Target, an antitoxin SocA-like Panacea domain-containing protein from the endosymbiont GvMRE of Glomus versiforme: MIMEKKQTKILNIVPLSLAKYFYEKGIEDIGVIQDLIYLTYLEVLKKENILLFSEEWQAWNSGPVIESVFYAMNENWKDKDRKKLFQKTLPLTQKNIIKHCEKQIKDYQIIEQEKDQYKLLGAVQTEPWKLARRNLDNELEKNKIETADIIRFAQQQIRI

Starting binder, a 63-residue minibinder: MDRRERAPAFYLIMRYFSPEFRKGASPEERLELIEKFAERYGPELVAEAAEYVEYILRRRRRR

Modelled complex:
């Protein structure tokens, strides 16, 4: 009986704090920000067995979405409104998490330089996202991505 | 129209327009894309998504 093998801890970082970090580094596209948050979330989960936050990911047609970030930024998409939003947003302070965010920015800069945004879209359309969409016929429908599926994907269990 | 009801359509359109506009789609190609999506999702939402993408692209060029 293996009941305590997979303890995953939750940091409860405010998701908008991650968006603030990427925005202040010059990344203004809400879609790119969503993708970078997801990739950071996966990497921290893979490397440290930590969930950045408890809010569930949603499988929208174009990729995973954290709705709290989307709605906050979608209402405030011009620069002066974004600055007001982020002045009130708690900053990201955990150095190990910031290092992961920096890695995602470096990887994204290569994609941006090559003008191949479809690579980023493909990178976030992972198996957990595909599972959440498997029975959706309407492209505008959305569905929860099961956190357990994300954990399983990020950990890539190896068995003999 | 409530913004929550529009959100998935706006995101889908914006995520489609962003890479196409970045590749340097001609004015004719952009217009065709806008007209196609406008028939399906309504011209106002599509114009808003196109305006958003153009705003982001313009800021990157200006630095």
């Amino acid at each position: 009986m293996i009941m305590e093998k997979k303890q995953t801890k939750i940091l409860n970082i405010v998701p908008l704090s991650l968006a603030k970090y990427f925005y202040e580094k010059g990344i203004e596209d809400i879609g790119v920000i969503q993708d970078l948050i997801y990739l950071t979330y996966l990497e921290v989960l893979k490397k440290e067995n930590i969930l950045l936050f408890s809010e569930e990911w949603q499988a929208w047609n174009s990729g995973p979405v954290i709705e709290s970030v989307f709605y906050a930024m979608n209402e405030n998409w011009k620069d002066k409104d974004r600055k007001k939003l982020f002045q009130k947003t708690l900053p990201l302070t955990q150095k190990n998490i910031i290092k992961h965010c920096e890695k995602q920015i470096k990887d994204y800069q290569i994609i941006e330089q090559e003008k191949d945004q479809y690579k980023l879209l493909g990178a976030v359309q992972t198996e957990p996202w595909k599972l959440a969409r498997r029975n959706l016929d309407n492209e505008l429908e959305k569905n929860k991505i099961e956190t357990a599926d994300i954990i399983r994907f990020a950990q890539q269990q190896i068995r003999i | 129209m409530d913004r929550r009801e529009r959100a998935p359509a706006f995101y889908l359109i914006m995520r489609y327009f962003s890479p196409e506009f970045r590749k340097g789609a001609s004015p004719e190609e952009r217009l065709e894309l806008i007209e196609k999506f406008a028939e399906r999702y309504g011209p106002e939402l599509v114009a808003e998504a196109a305006e958003y993408v153009e705003y982001i692209l313009r800021r990157r060029r200006r630095r």

The binder's first helix lies across the target's Trp60, Phe70 and Leu140 and runs on toward Tyr118. Its second helix meets target Glu139, and its third faces target Glu28 to Ile30 and Trp77. All structures and outcomes here come from prediction, not from measurement. Each round edits the template, the best binder so far, and is compared with it. Edited residues are the binder's, and the residues they touch are the target's.

What happens with isoleucine in place of Tyr11 and tyrosine in place of Leu12? Tyr11 nestles among Gly31, Gln34, Trp60, Ser62, Val65 and Phe70, while Leu12 touches Asn61 and Glu139. The pair scores far below the template and is dropped. No reliable binding position emerges. Isoleucine may underfill the ring's pocket, or the new tyrosine may crowd its neighbors.

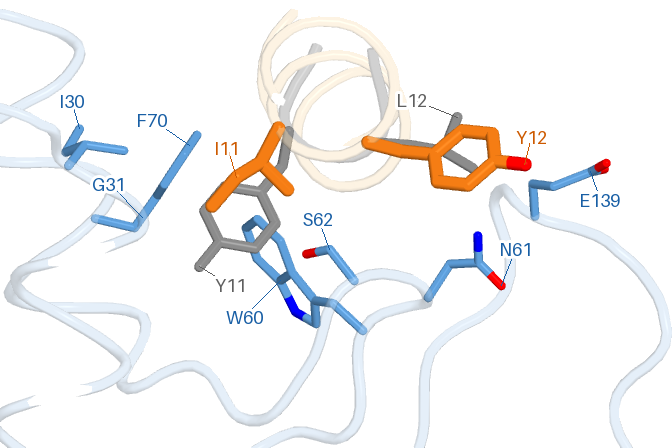
Isoleucine at 11 and tyrosine at 12 near target Trp60, Asn61 and Phe70, with old side chains gray, new ones orange and target residues blue. Here and below, any dashes link polar atoms that lie close in one sampled model; the text goes by what most predictions agree on, which may be fewer bonds.

How does the binder fare with serine in place of Arg4 and glutamine in place of Pro8? Arg4 grazes Lys142, and Pro8 rests on Leu140. These edits are expected to help, and both enter the template. Ser4 hydrogen-bonds to Lys142, while Gln8 reaches Trp60 and Lys142 and hydrogen-bonds to the Leu140 backbone. Removing a positive charge beside lysine and extending position 8 could both contribute.

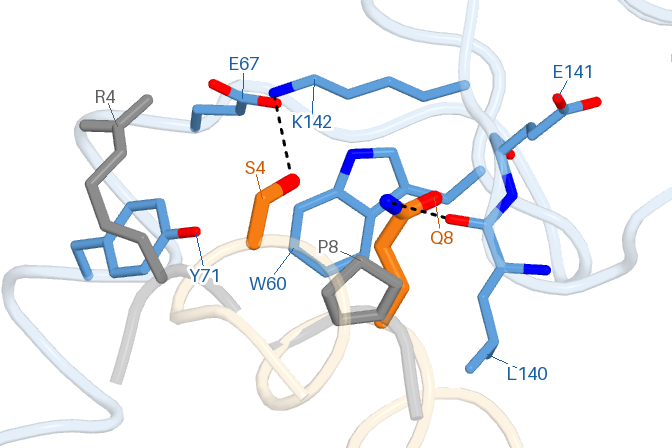
Serine at 4 and glutamine at 8 with target Trp60, Leu140 and Lys142.

What about tyrosine in place of Ala7, leucine in place of Ala9 and threonine in place of Phe10? Ala7 sits against Trp60, Phe70 and Tyr71, Ala9 against Leu140, and Phe10 against Phe70 and Asn74. The set is expected to hurt badly and is discarded. The binder's placement becomes uncertain, perhaps because the alanines leave little room for bulk or because the ring at 10 is missed.

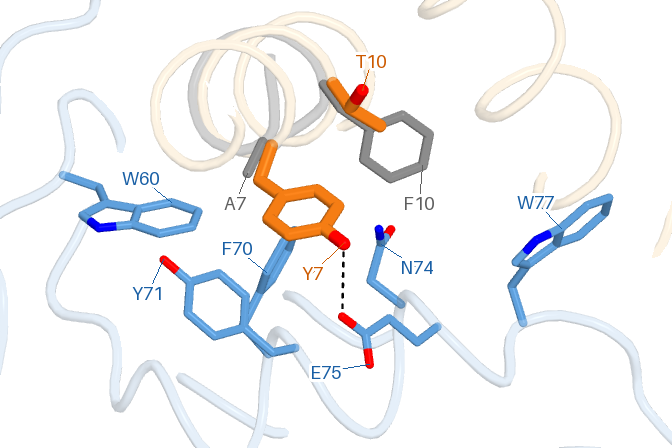
Tyrosine at 7 and threonine at 10 with target Trp60, Phe70, Tyr71 and Asn74.

What does isoleucine do in place of Ser18, which hydrogen-bonds to Asp29? It scores above the template and is kept. Ile18 only brushes Asp29 and Gln117, but the binder's Arg60 gains a salt bridge to Asp29 and a hydrogen bond to Tyr108. The benefit may therefore be indirect, since isoleucine's own contacts hardly explain it.

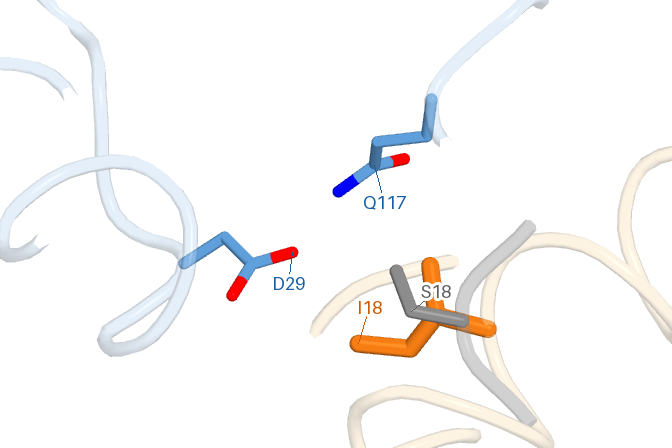
Isoleucine at 18 with target Asp29 and Gln117.

How do leucine in place of Gln8 and arginine in place of Pro19 compare? Gln8 touches Trp60, Leu140 and Lys142, and Pro19 lies on Gln117 and Tyr118. The score is about level, so the template stays. Both new residues keep those partners, and Leu8 adds Glu141. Leucine cannot make glutamine's hydrogen bond, suggesting that packing can stand in for it.

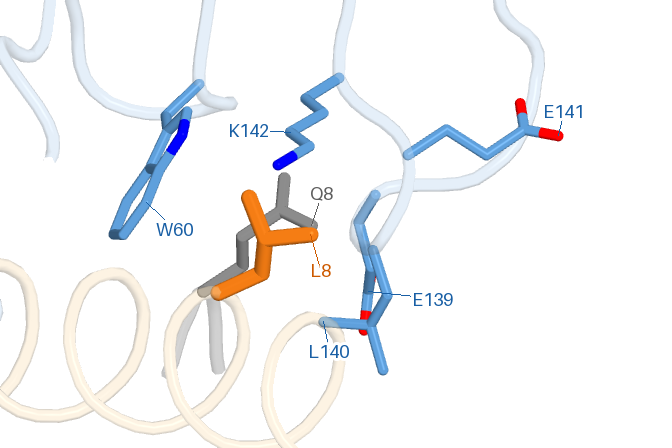
Leucine at 8 with target Trp60, Leu140, Glu141 and Lys142.

What follows from proline in place of Gln8, glutamate in place of Tyr16 and tyrosine in place of Arg22? Gln8 has its contacts around Leu140, Tyr16 skims Tyr118, and Arg22 pairs with Glu112. This version scores below the template and is set aside. Pro8 loses Trp60 and the backbone hydrogen bond, Glu16 still skims Tyr118, and Tyr22 moves to Lys115. The binder's Arg3 and Ser4 also lose contacts, so a loosened helix tip is a plausible cause.

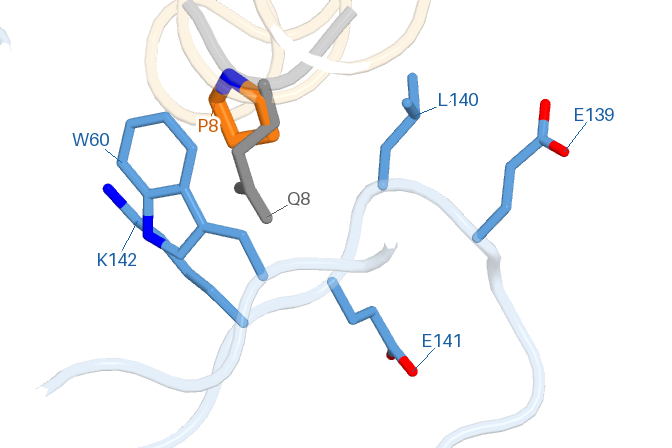
Proline at 8 with target Trp60, Leu140 and Lys142.

Now what about tyrosine in place of Glu5, isoleucine in place of Tyr11 and tryptophan in place of Tyr55? Glu5 touches Leu140, Tyr11 fills its pocket, and Tyr55 lies on Trp77 and hydrogen-bonds to Asp79. The result falls far below the template, which stands. Tyr5 adds Glu141 and Trp55 adds Glu28 while losing the hydrogen bond, but Ile11 retains only Trp60 and Phe70. Isoleucine at 11 is shared with the first round, making it the likeliest cause, though it is never tested alone.

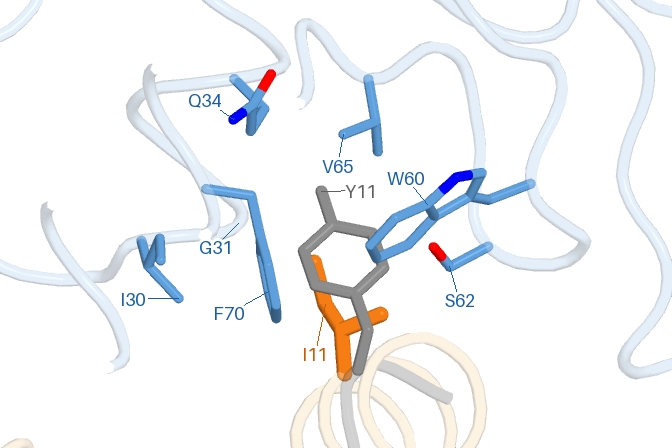
Isoleucine at 11 with target Gly31, Gln34, Trp60, Ser62, Val65 and Phe70.

What comes of tryptophan in place of Phe10, alanine in place of Pro19 and leucine in place of Arg22? The old residues touch Phe70 and Asn74, Gln117 and Tyr118, and Glu112, respectively. Together the edits are expected to help, and all are carried forward. Trp10 spans Ile30 and Phe70, Ala19 touches Tyr118, and Leu22 lies against Gln117. The binder's Glu20 and Lys23 also settle onto Tyr118, so closer packing may outweigh the lost salt bridge to Glu112.

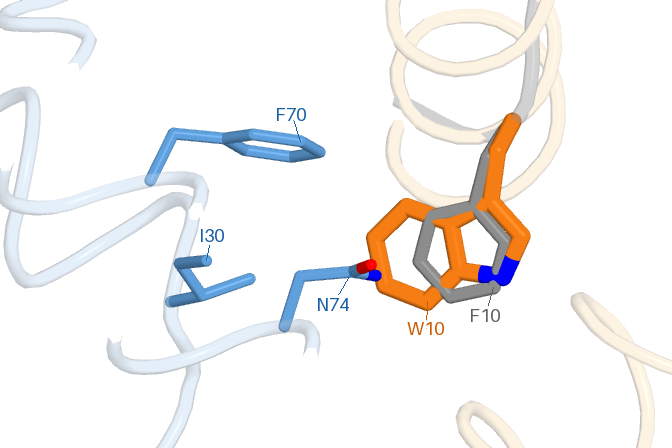
Tryptophan at 10 with target Ile30, Phe70 and Asn74.

What is the effect of arginine in place of Tyr52, which touches Ile30 and Trp77 and hydrogen-bonds to the Ile30 backbone? It is expected to hurt and is not kept. Arg52 still meets Trp77 but leaves Ile30 to hydrogen-bond with Asn74. A flexible, charged chain probably substitutes poorly for a ring between these hydrophobic residues.

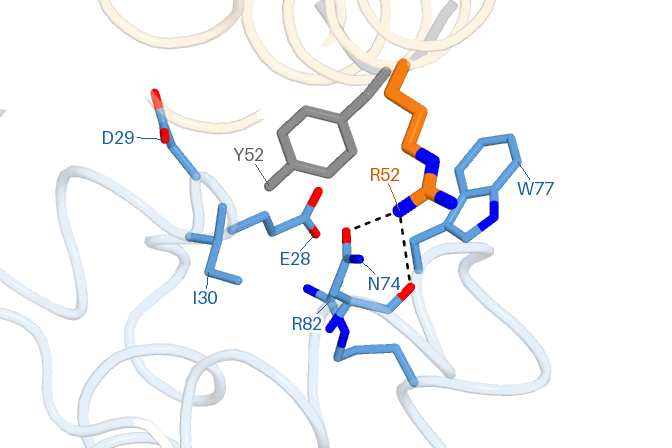
Arginine at 52 with target Ile30, Asn74 and Trp77.

How about glutamate in place of both Arg15 and Ala19, with methionine in place of Glu51? Arg15 forms a salt bridge with Asp35, hydrogen-bonds to the Gly31 backbone and touches Ser62 and Leu121. Ala19 rests on Tyr118, and Glu51 on Trp77. The combination scores below the template and is left behind. Glu19 hydrogen-bonds to Tyr118 as the binder's Glu20 lets go, Met51 keeps Trp77, and Glu15 only grazes Gly31 and Ser62. Reversing the charge that faces Asp35 is probably the main cost.

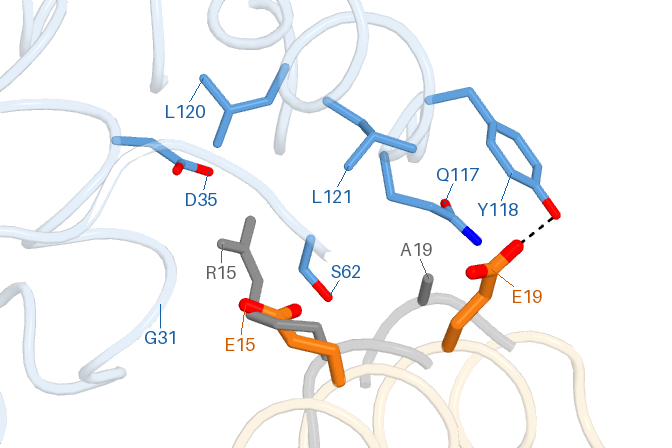
Glutamates at 15 and 19 with target Gly31, Asp35, Ser62 and Tyr118.

What changes with methionine in place of Lys23, which lies against Tyr118? This edit scores far below the template and is dropped. Met23 finds no lasting partner, and the binder's Leu12, Arg15 and Arg63 each lose a contact. Lysine's charge may suit the aromatic ring, but the contacts do not fully explain so large a fall.

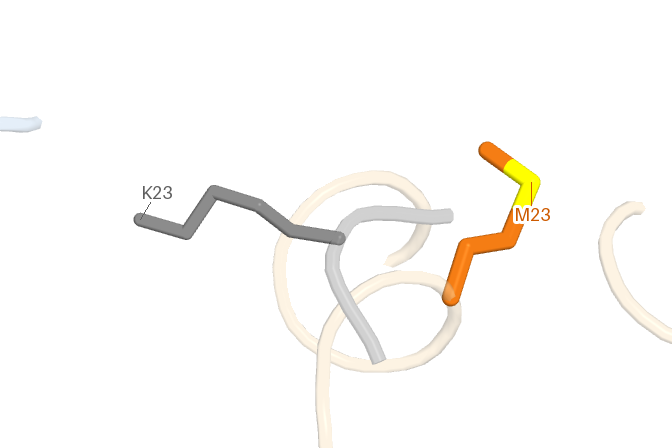
Methionine at 23, with the old binder laid onto the new pose and no target residue near enough to draw.

What of threonine in place of Asp2, arginine in place of Lys23 and phenylalanine in place of Tyr55? Asp2 has no stable partner, Lys23 touches Tyr118, and Tyr55 touches Trp77 and hydrogen-bonds to the Asp79 backbone. Little change is expected, and the template remains. Thr2 stays free, Arg23 brushes Lys115 and Tyr118, and Phe55 meets Trp77, Asp79 and Arg82. The hydroxyl at 55 seems dispensable, and at 23 charge may matter more than close packing.

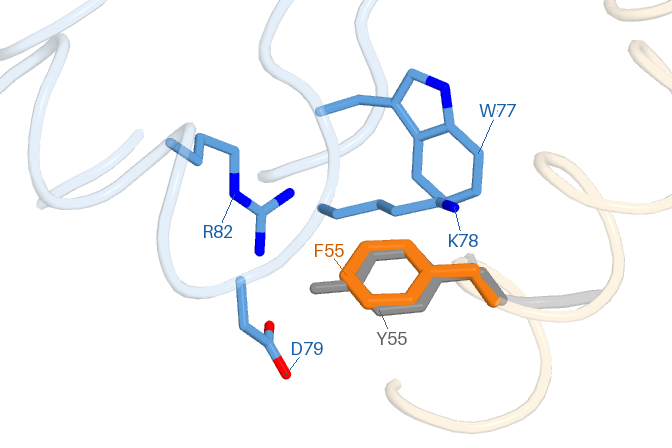
Phenylalanine at 55 with target Trp77, Asp79 and Arg82.

Where do glutamine in place of Glu51 and methionine in place of Tyr55 lead? Both old residues lean on Trp77, and Tyr55 also reaches Asp79. The pair scores about even with the template and is not adopted. Each new side chain touches Trp77, though Asp79 is lost, suggesting that this edge needs neither the charge nor the ring.

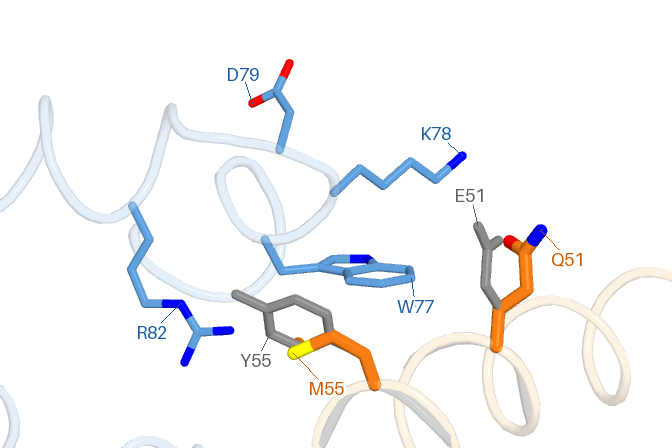
Glutamine at 51 and methionine at 55 with target Trp77 and Asp79.

And tyrosine in place of Glu51, the neighbor of Trp77? It is expected to make little difference, so glutamate stays. Tyr51 touches the same tryptophan and finds no further partner, which may be why its ring brings no gain.

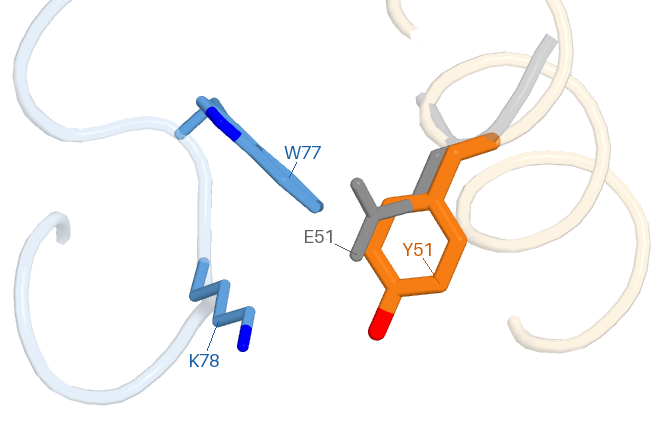
Tyrosine at 51 with target Trp77 and Lys78.

What results from asparagine in place of Tyr41 and lysine in place of Tyr52? Tyr41 hydrogen-bonds to Glu139 and covers both it and Leu140, while Tyr52 links Ile30 and Trp77. These edits are expected to hurt greatly, and neither is kept. Asn41 preserves only the hydrogen bond, and Lys52, like arginine earlier, trades Ile30 for Asn74. Losing ring packing at two separate patches may account for the size of the drop.

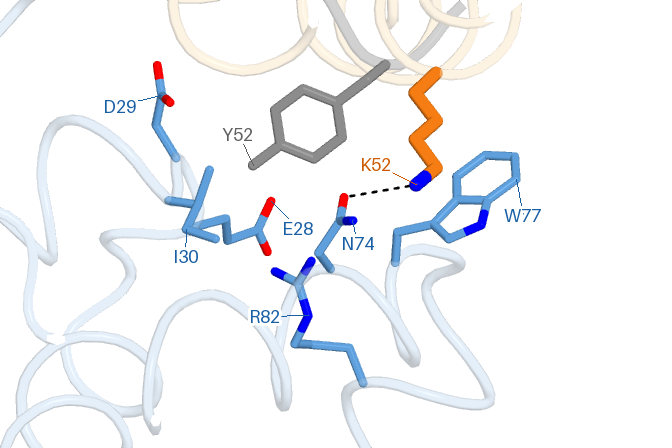
Lysine at 52 with target Ile30, Asn74 and Trp77.

How does lysine do in place of Glu5, which touches Leu140? The score barely moves, and the template is unchanged. Lys5 makes the same contact, probably through its carbon chain, leaving charge little role.

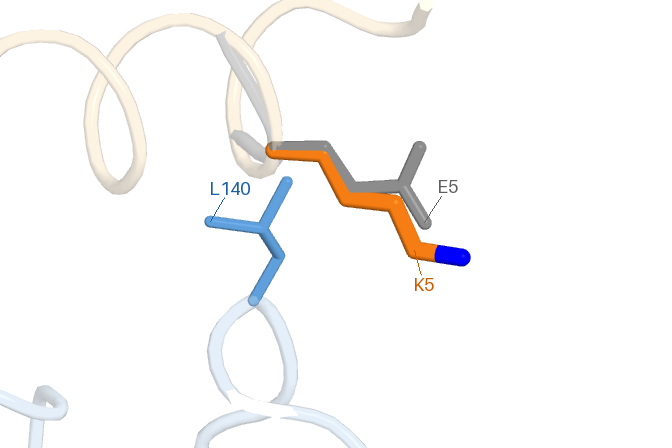
Lysine at 5 with target Leu140.

What happens with isoleucine in place of Arg63, which pairs with Glu112 and hydrogen-bonds to the Gly26 backbone? It scores on a par with the template and is not taken up. Ile63 holds no lasting contact, so the polar links at this chain end seem to contribute little.

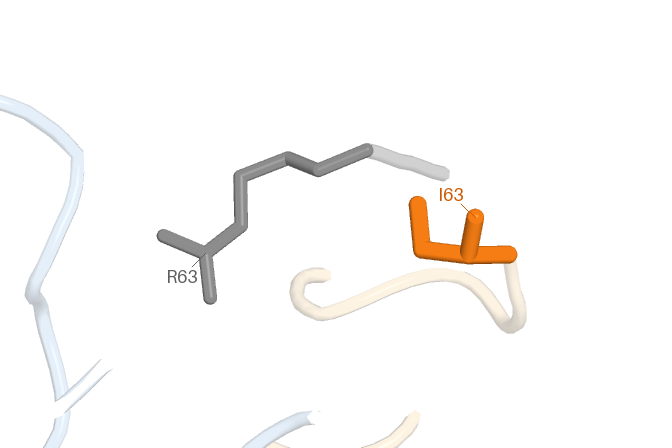
Isoleucine at 63, with the old binder laid onto the new pose and no target residue near enough to draw.

What about arginine in place of Gln8 and phenylalanine in place of Trp10? Gln8 touches Trp60, Leu140 and Lys142, and Trp10 touches Ile30 and Phe70. No clear change is expected, and the template holds. Arg8 keeps glutamine's contacts, backbone hydrogen bond included, despite bringing a like charge near Lys142. Phe10 touches Asn74 instead. Either ring seems acceptable, so tryptophan cannot be given sole credit for the earlier gain.

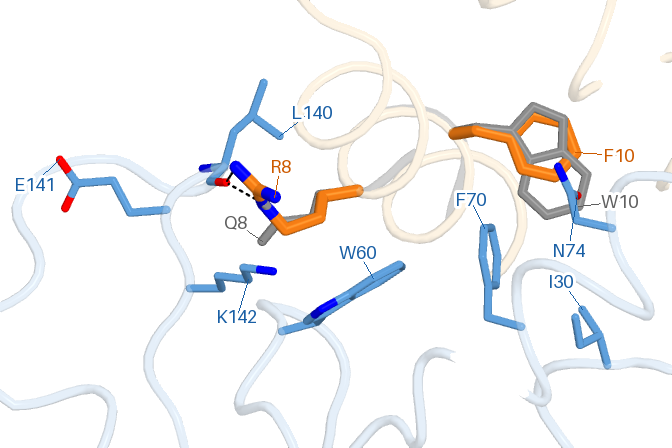
Arginine at 8 and phenylalanine at 10 with target Trp60, Phe70, Asn74, Leu140 and Lys142.

The best design carries Ser4, Gln8, Trp10, Ile18, Ala19 and Leu22, and scores far above the start with a confidently predicted interface: MDRSERAQAWYLIMRYFIAEFLKGASPEERLELIEKFAERYGPELVAEAAEYVEYILRRRRRR

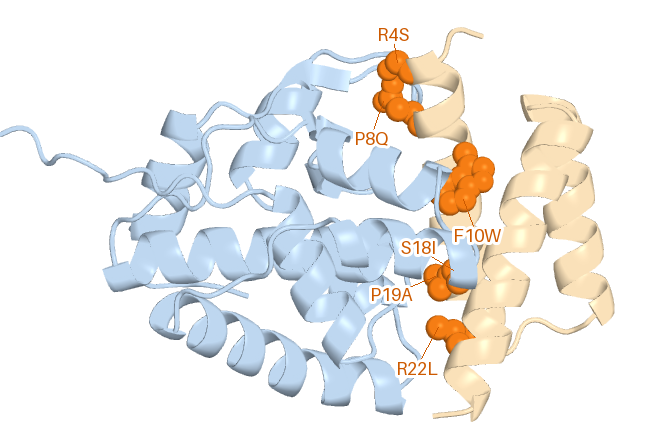
The whole final complex, with the target pale blue, the binder pale orange and side chains that differ from the start as orange spheres.

On the binder's first helix, the predictions favor tyrosine at 11 in the pocket by target Trp60 and Phe70, flanked by small residues at 7 and 9 and an aromatic ring at 10. They also favor a side chain at 8 that reaches target Trp60, and arginine at 15 facing target Asp35. Most of these preferences are inferred from combined edits. Single edits support isoleucine over serine at 18, lysine over methionine at 23 beside target Tyr118, and tyrosine over arginine at 52 between target Ile30 and Trp77. Binder positions 5, 51, 55 and 63 appear tolerant. The predictions argue against shrinking 11, putting an acid at 15, removing the positive charge at 23, or exchanging the tyrosines at 41 and 52 for polar or charged chains.